The starting design is a 73-residue minibinder that lays two of its helices against a YdhG-like domain-containing protein from an unclassified Cellulomonas.

Target sequence: MASIADPARRQDARTLIELIGRVTGEPPVLWGTSVVGFGHHTYRYPSGLQEDTAAIAFAPKKADTTLYLIDGADGYRAMLVPLGPHKISKGSLHLKRLVDVDLEVLAELVRLSYAAVRRLA

Starting binder: MSLEELLRALGFPARDFERVEGGDFDLQDFFFLAEEAYEYILRHAENREEALRELRRNVRRTYESFLREERRR

This is the structural model for those sequences.
Amino acid sequence: MASIADPARRQDARTLIELIGRVTGEPPVLWGTSVVGFGHHTYRYPSGLQEDTAAIAFAPKKADTTLYLIDGADGYRAMLVPLGPHKISKGSLHLKRLVDVDLEVLAELVRLSYAAVRRLA
Amino acid sequence: MSLEELLRALGFPARDFERVEGGDFDLQDFFFLAEEAYEYILRHAENREEALRELRRNVRRTYESFLREERRR
Repeated sequence: MASIADPARRQDARTLIELIGRVTGEPPVLWGTSVVGFGHHTYRYPSGLQEDTAAIAFAPKKADTTLYLIDGADGYRAMLVPLGPHKISKGSLHLKRLVDVDLEVLAELVRLSYAAVRRLA
Repeated sequence: MSLEELLRALGFPARDFERVEGGDFDLQDFFFLAEEAYEYILRHAENREEALRELRRNVRRTYESFLREERRR
């Protein structure tokens, strides 16, 4: 459960909306209760089922802010070295606070991931 | 901006405001994110009206799910 009453965490969410919106040209859209997404991506399962999701998204969580990358996070490890404090898991990047992060590096990650996801369509 | 002001700006009827009471922390976080999205759209979106219509649909869907979870069980 995220605490967004903290002004600093509220600013981080605001900063991400502005950054991703600027880089992608997409308006923010809410997916469920806690995910802010940008763009659109449809995955078709072998069964014929389709699943819609944002092309790139983030969620403020209690411990951190999670950025979701459809094309995975592992391929970006080298470019993320100068980013500042972070953790990478399967398809996500975890950031404690954006004040500790190089926003130019983050914007480039967003640009590359969004472009890659657009090519998967 | 208050929750009531946000809901009114998104076009929800005033009666729905009376059913939104504090308590669920996730719902409060949801409305904060909705407010930030709303403000971004007003300042930056190229097609503001379309973006606001989509945001309103998202908020309505989530709010209606919350009301269903307020079941008496």

Every structure and binding effect described here is computed, not measured.

Binder helix 3 supplies most of the interface. Its L33 sits against target I4, S34, V36 and P60, while Y40 lies across target I17, E18, G21 and P28. Binder E36 and R43 form salt bridges with target R14 and E18, respectively, and helix 4 runs along the target stretch from P27 to T33. Each step modifies the working design, meaning the best one so far. Residues belong to the binder unless marked as the target's.

Step 1 is L33->E + E36->L, and it underperforms the starting design in silico. E33 stays against target S34, V36 and P60 but loses target I4, while L36 trades the salt bridge for nonpolar contact with target A13, R14 and I17. Placing a carboxylate on a largely hydrophobic patch is a plausible cost, although the pair does not isolate it.

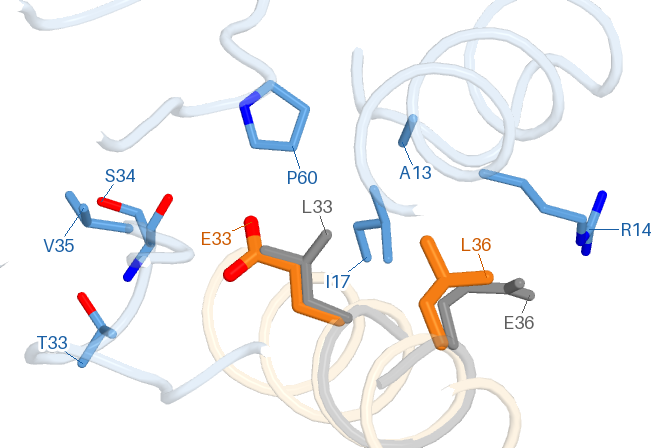
L33->E + E36->L near target A13, R14, I17, S34 and P60, with old side chains in gray, new ones in orange and target residues in blue. Here and below, any dashes link polar atoms that lie close in one sampled model; the text counts only contacts that most of the models share.

Step 2, F30->Y, leaves the ranking about the same. Either ring rests against target L30 and T33, and binder T62 gains a hydrogen bond to the backbone of target G32. The hydroxyl seems tolerated, but the substitution is not kept.

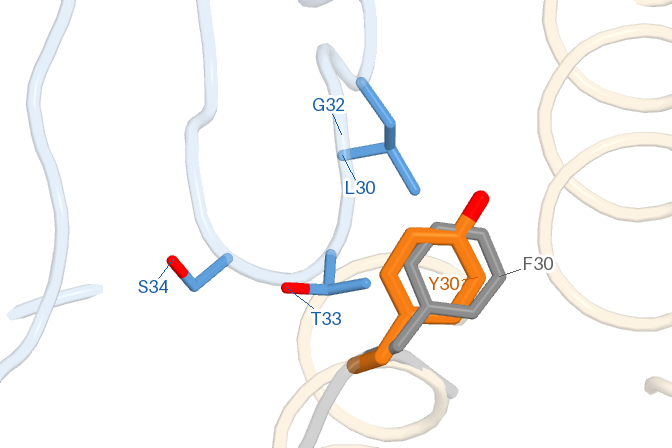
F30->Y beside target L30, G32, T33 and S34.

In step 3, F25->E is predicted to strengthen binding greatly. The glutamate touches target A2 just as the phenylalanine does, and binder F66 picks up target T33. Those contacts hardly explain so large a gain, though an acid may suit this spot near the target's N-terminus better than a greasy ring. The E25 variant becomes the working design.

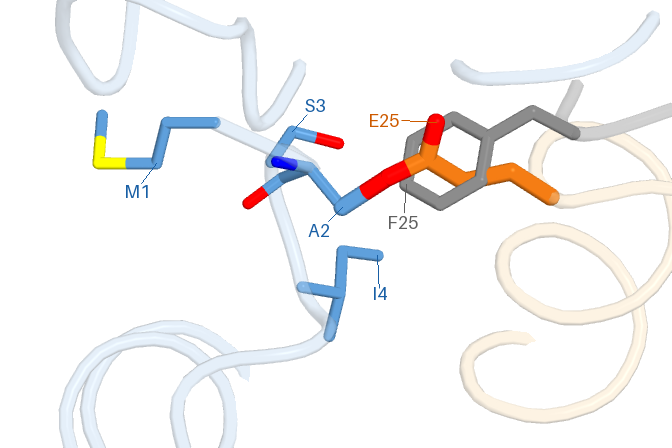
F25->E beside target M1, A2, S3 and I4.

Step 4, A34->M + R43->S, ranks far worse than that design. Methionine only grazes target L30, as alanine does, and serine gives up the salt bridge to target E18. Binder L55 and F66 also lose target L30 and T33, respectively. The missing charge pair could be responsible, as could extra bulk nudging helix 4 away.

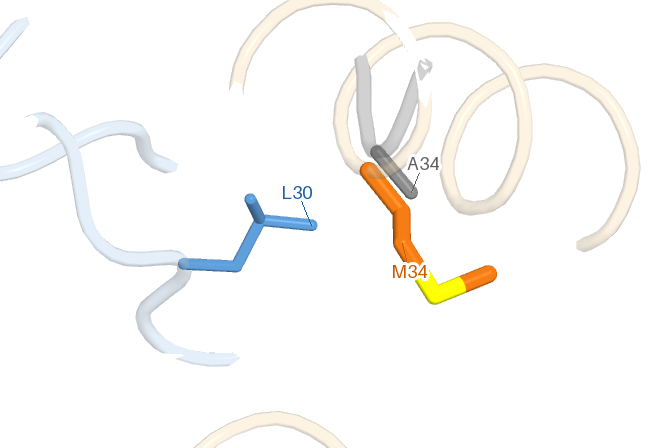
A34->M next to target L30.

For step 5, F32->L + L33->H, the predicted effect is strongly negative. Both positions lose target I4, leaving L32 with only target R10 and H33 with only target P60. New salt bridges from E35 and E36 to target R10 do not make up the difference, which suggests that hydrophobic coverage matters here.

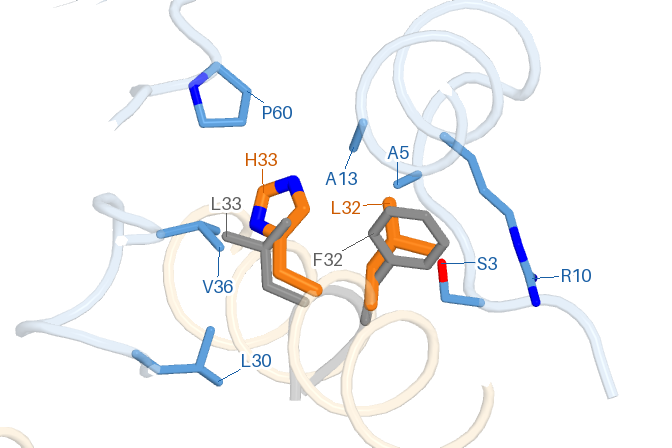
F32->L + L33->H among target residues including R10, A13, V36 and P60.

Step 6, E25->L + E36->R, is expected to hurt badly. L25 leaves target A2 and merely brushes target I4. R36 still lies against target R14, but a salt bridge has become a meeting of positive charges. Repulsion probably contributes, along with removal of the acid at 25.

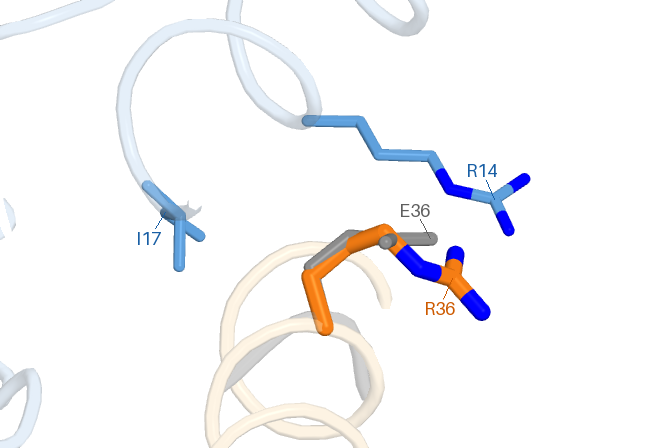
E36->R beside target R14 and I17.

Step 7 makes E25->M alone and ranks worse. Methionine keeps the contact with target A2, so the difference seems to lie in charge or polarity, consistent with step 3.

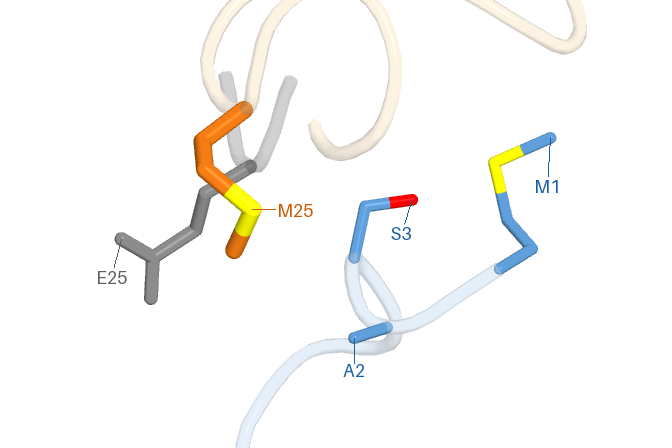
E25->M near target M1, A2 and S3.

With E25->R + A34->S, step 8 is predicted to weaken binding. R25 leaves target A2 for a glancing contact with target A5, and S34 remains at the fringe of target L30. Binder L33 loses target I4, and binder L55 loses target L30. Simply having a charge at 25 may not suffice, though the serine could share the blame.

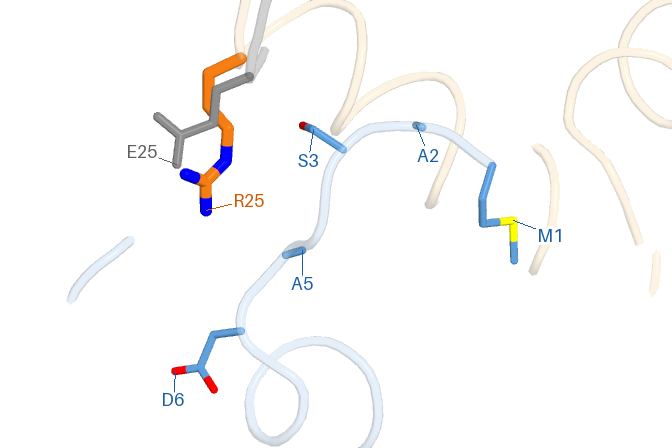
E25->R with target M1, A2, S3, A5 and D6.

Step 9, Y40->P, underperforms by a wide margin in silico. In the working design, the tyrosine spans target I17, E18, G21 and P28 and hydrogen-bonds to the backbone of target R22. The proline variant cannot be placed reliably on the target. Proline removes that broad ring and lacks the backbone NH a helix needs, so both packing and fold may suffer.

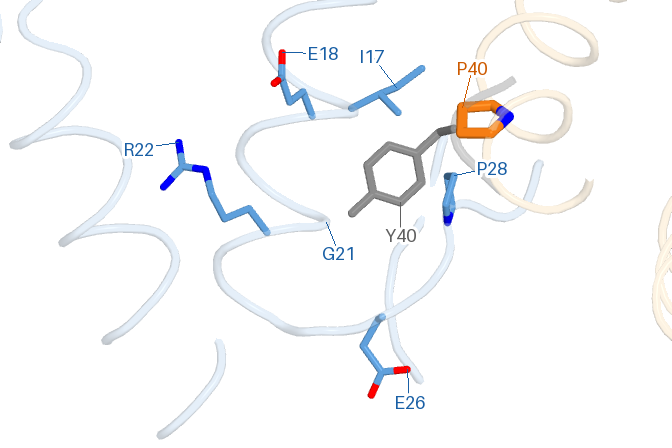
Y40->P with target I17, E18, G21, R22, E26 and P28.

Step 10 is E25->Y, and its predicted effect is large and negative. The tyrosine only skims target S3 and A5 in place of target A2, while binder L33 loses target I4 and binder F66 loses target T33. Like the original phenylalanine, this ring apparently finds no useful pocket.

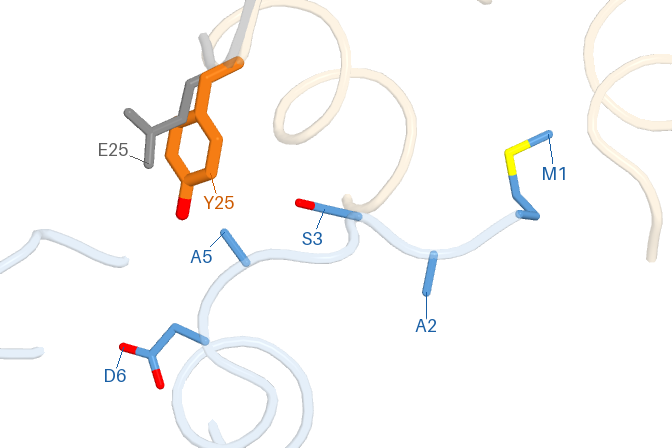
E25->Y near target M1, A2, S3, A5 and D6.

Step 11, A34->P + I41->D, ranks far worse. Beforehand, A34 lightly touches target L30 and I41 rests on target P28; afterward, the binding arrangement is too uncertain to read. A proline within helix 3 and a charge replacing a nonpolar contact are both plausible causes.

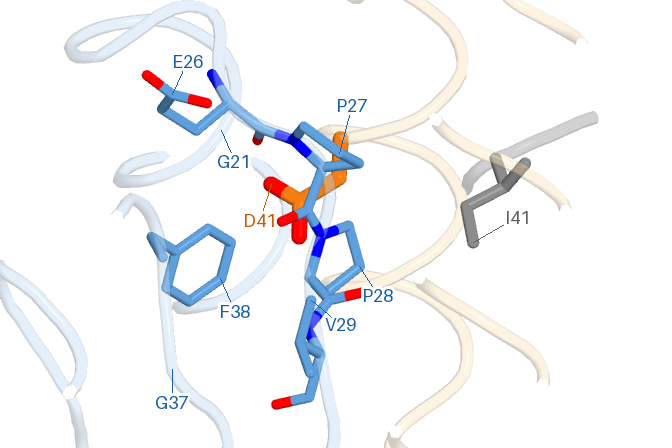
I41->D, with the variant laid onto the earlier design's pose, near target G21, E26, P27, P28 and V29.

In step 12, F32->Y + L33->R is predicted to weaken binding sharply. Y32 and R33 hydrogen-bond to the backbone of target R10 and T33, respectively, but both lose target I4, and R33 also loses target V36. Binder R43 ends up near the like charge of target R14. Together with steps 1 and 5, this suggests that position 33 needs a hydrophobe, though it is not changed alone in any of them.

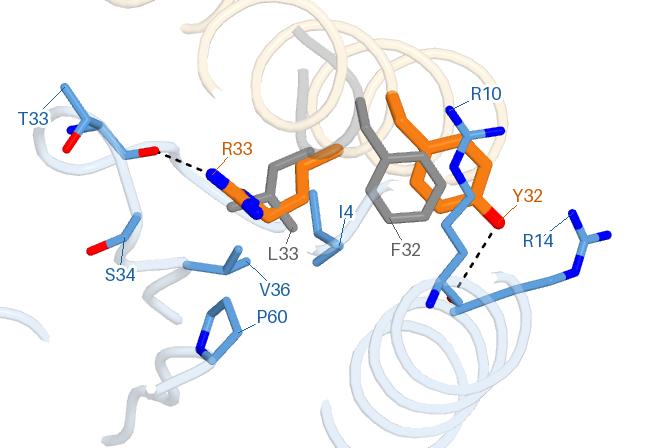
F32->Y + L33->R among target I4, R10, R14, T33, S34, V36 and P60.

Step 13, E25->F + E54->L, is expected to hurt considerably. The binder shifts, with F25 moving to target T33 and L54 giving up target V29 for a faint touch on target P27. Binder D29 gains hydrogen bonds to the target backbone, but binder I41, A51 and L55 lose target P28, P27 and L30, respectively. Reversing step 3 could account for much of the drop, so the role of L54 is unclear.

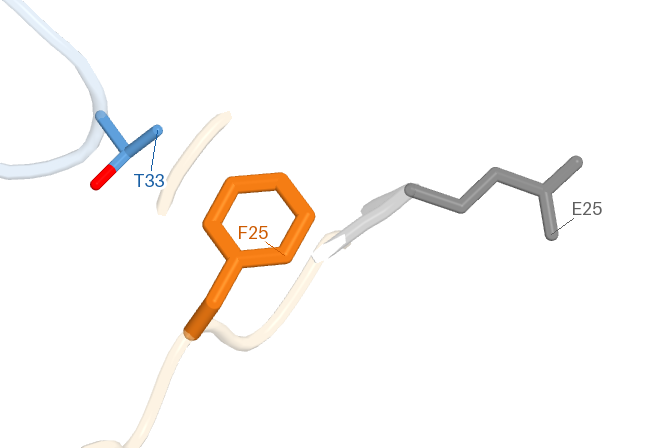
E25->F beside target T33, with the old binder laid onto the new pose.

Step 14, A34->E + E54->H, underperforms in silico. E34 makes fuller contact with target L30, whereas H54 loses target V29 and finds no stable partner. Binder I41, L55 and F66 also lose contacts, so the gain at one spot may come at the expense of the wider fit.

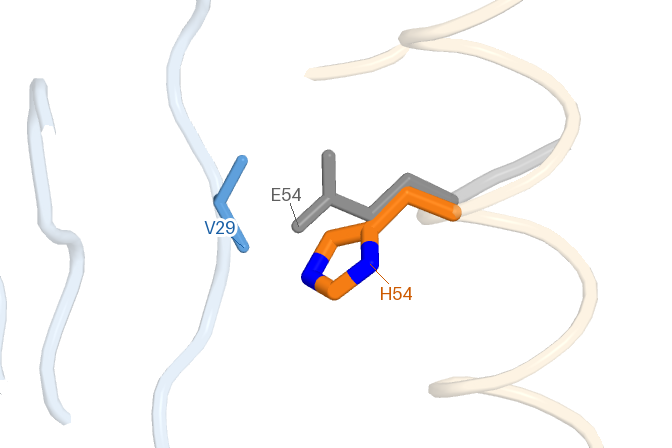
E54->H next to target V29.

Step 15 combines A37->F + E54->I and ranks far worse. A37 and E54 normally meet target P28 and V29, respectively, but the variant has no dependable bound model. A phenyl ring may not fit where a methyl group already reaches the target, although the isoleucine cannot be ruled out.

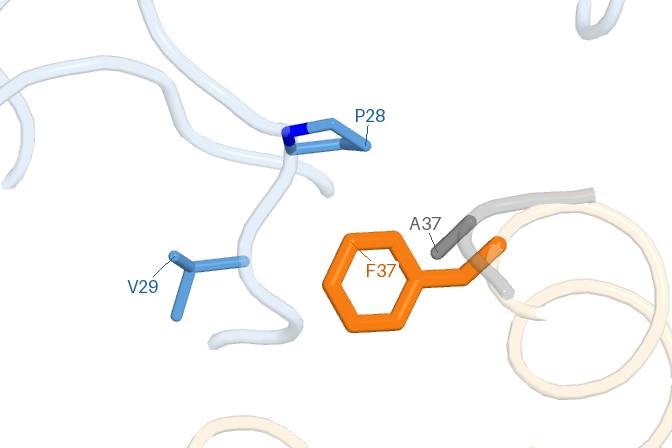
A37->F with target P28 and V29.

Step 16, F30->Y + F32->Y, outperforms the working design in silico. Y30 keeps target L30 and T33, and Y32 adds target A5 to its contacts with target I4 and R10. Binder E35 and E36 gain salt bridges to target R10, while Y40 loses its hydrogen bond to target R22. The tyrosines plausibly preserve aromatic packing while suiting partly polar surroundings. F30->Y is neutral in step 2, but on a different background, so Y32 cannot take sole credit. Both join E25 in the working design.

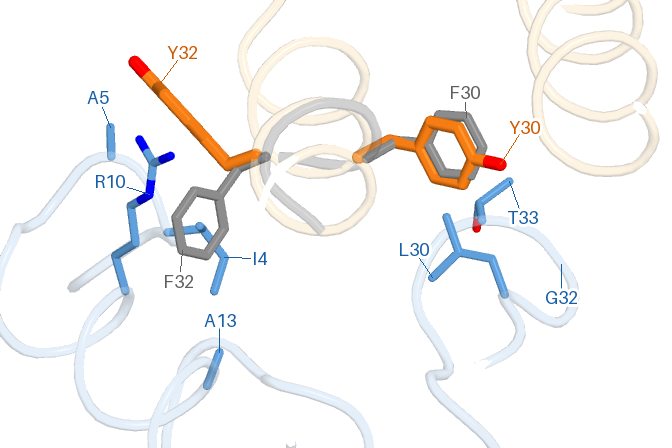
F30->Y + F32->Y among target I4, A5, R10, A13, L30, G32 and T33.

For step 17, Y40->T + R43->H, the predicted effect is negative. Threonine retains target I17 and P28 but no longer reaches target E18 or G21, and H43 makes no lasting contact. Since R43 only grazes target E18 in this working design, the smaller side chain at 40 is the likelier cause.

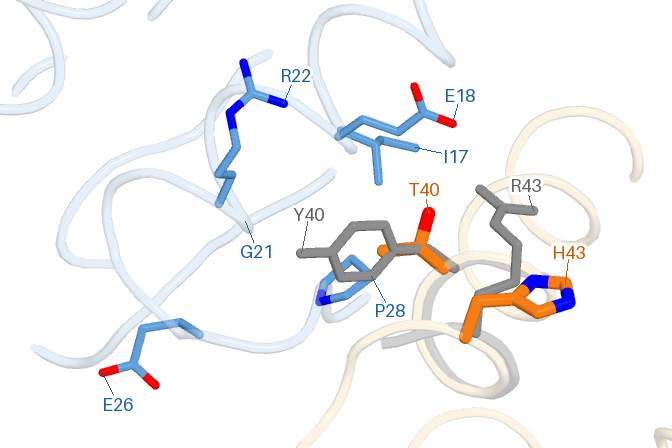
Y40->T + R43->H near target I17, E18, G21, R22, E26 and P28.

Step 18, D29->F + E36->L, is expected to help. D29 lies against target S3 and I4 and hydrogen-bonds to the backbone of target I4 and A5, whereas F29 settles against target R9, R10 and P60. L36 exchanges salt bridges with target R10 and R14 for packing along target A13, R14 and I17, and binder E39 takes over the pairing with target R14.

Binder Y32 also lets go of target I4 and A5 and hydrogen-bonds to the backbone of target R10. The binder appears to trade its hold on the target's N-terminal segment for nonpolar contact along the target helix, including the aliphatic stems of the arginines. Both substitutions are kept. L36 meets the same residues in step 1, which points further toward E33 as the problem there.

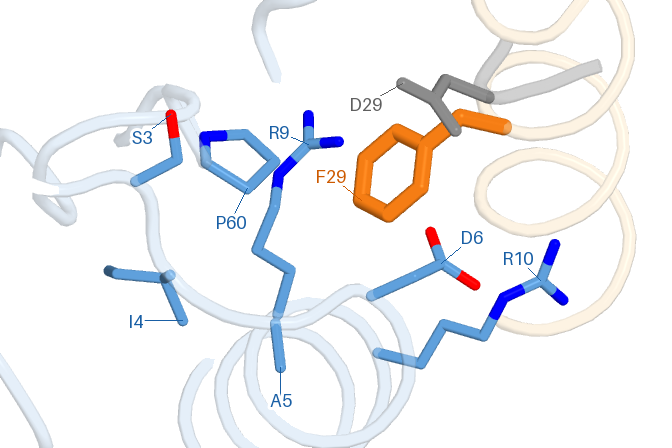
D29->F with target S3, I4, A5, D6, R9, R10 and P60.

The best design overall carries F25->E + D29->F + F30->Y + F32->Y + E36->L. It ranks far better than the start, and its interface is predicted with confidence.

Final binder: MSLEELLRALGFPARDFERVEGGDEDLQFYFYLAELAYEYILRHAENREEALRELRRNVRRTYESFLREERRR

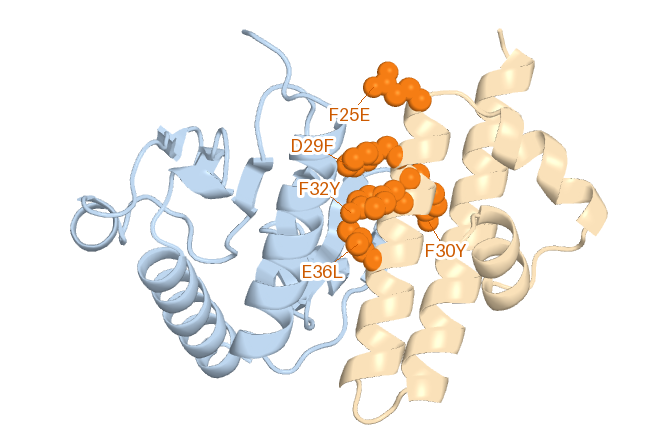
The whole final complex, with the target in pale blue, the binder in pale orange and the side chains that differ from the start as orange spheres.

Against this target, the predictions favor an unbroken helix 3 with a hydrophobic and aromatic face. That means leucine at 33 over target V36 and P60, a small residue at 37 against target P28, and tyrosine at 40 across target I17, E18, G21 and P28. Tyrosines at 30 and 32 are favored as a pair, as are F29 and L36. Along helix 4, the favored design retains A51, E54, L55, N58, T62 and F66 against the target stretch from P27 to T33.

Charges fit around that face, with binder D26, E39 and R43 pairing with target K62, R14 and E18, respectively. Glutamate is the preferred residue among those tried at 25, although the reason is uncertain and it ends up near the like charge of target D6. The predictions argue against hydrophobic or aromatic residues at 25 and proline in helix 3. On the weaker evidence of paired substitutions, they also disfavor polar or charged residues at 33, arginine at 36, bulk at 37 and a small side chain at 40.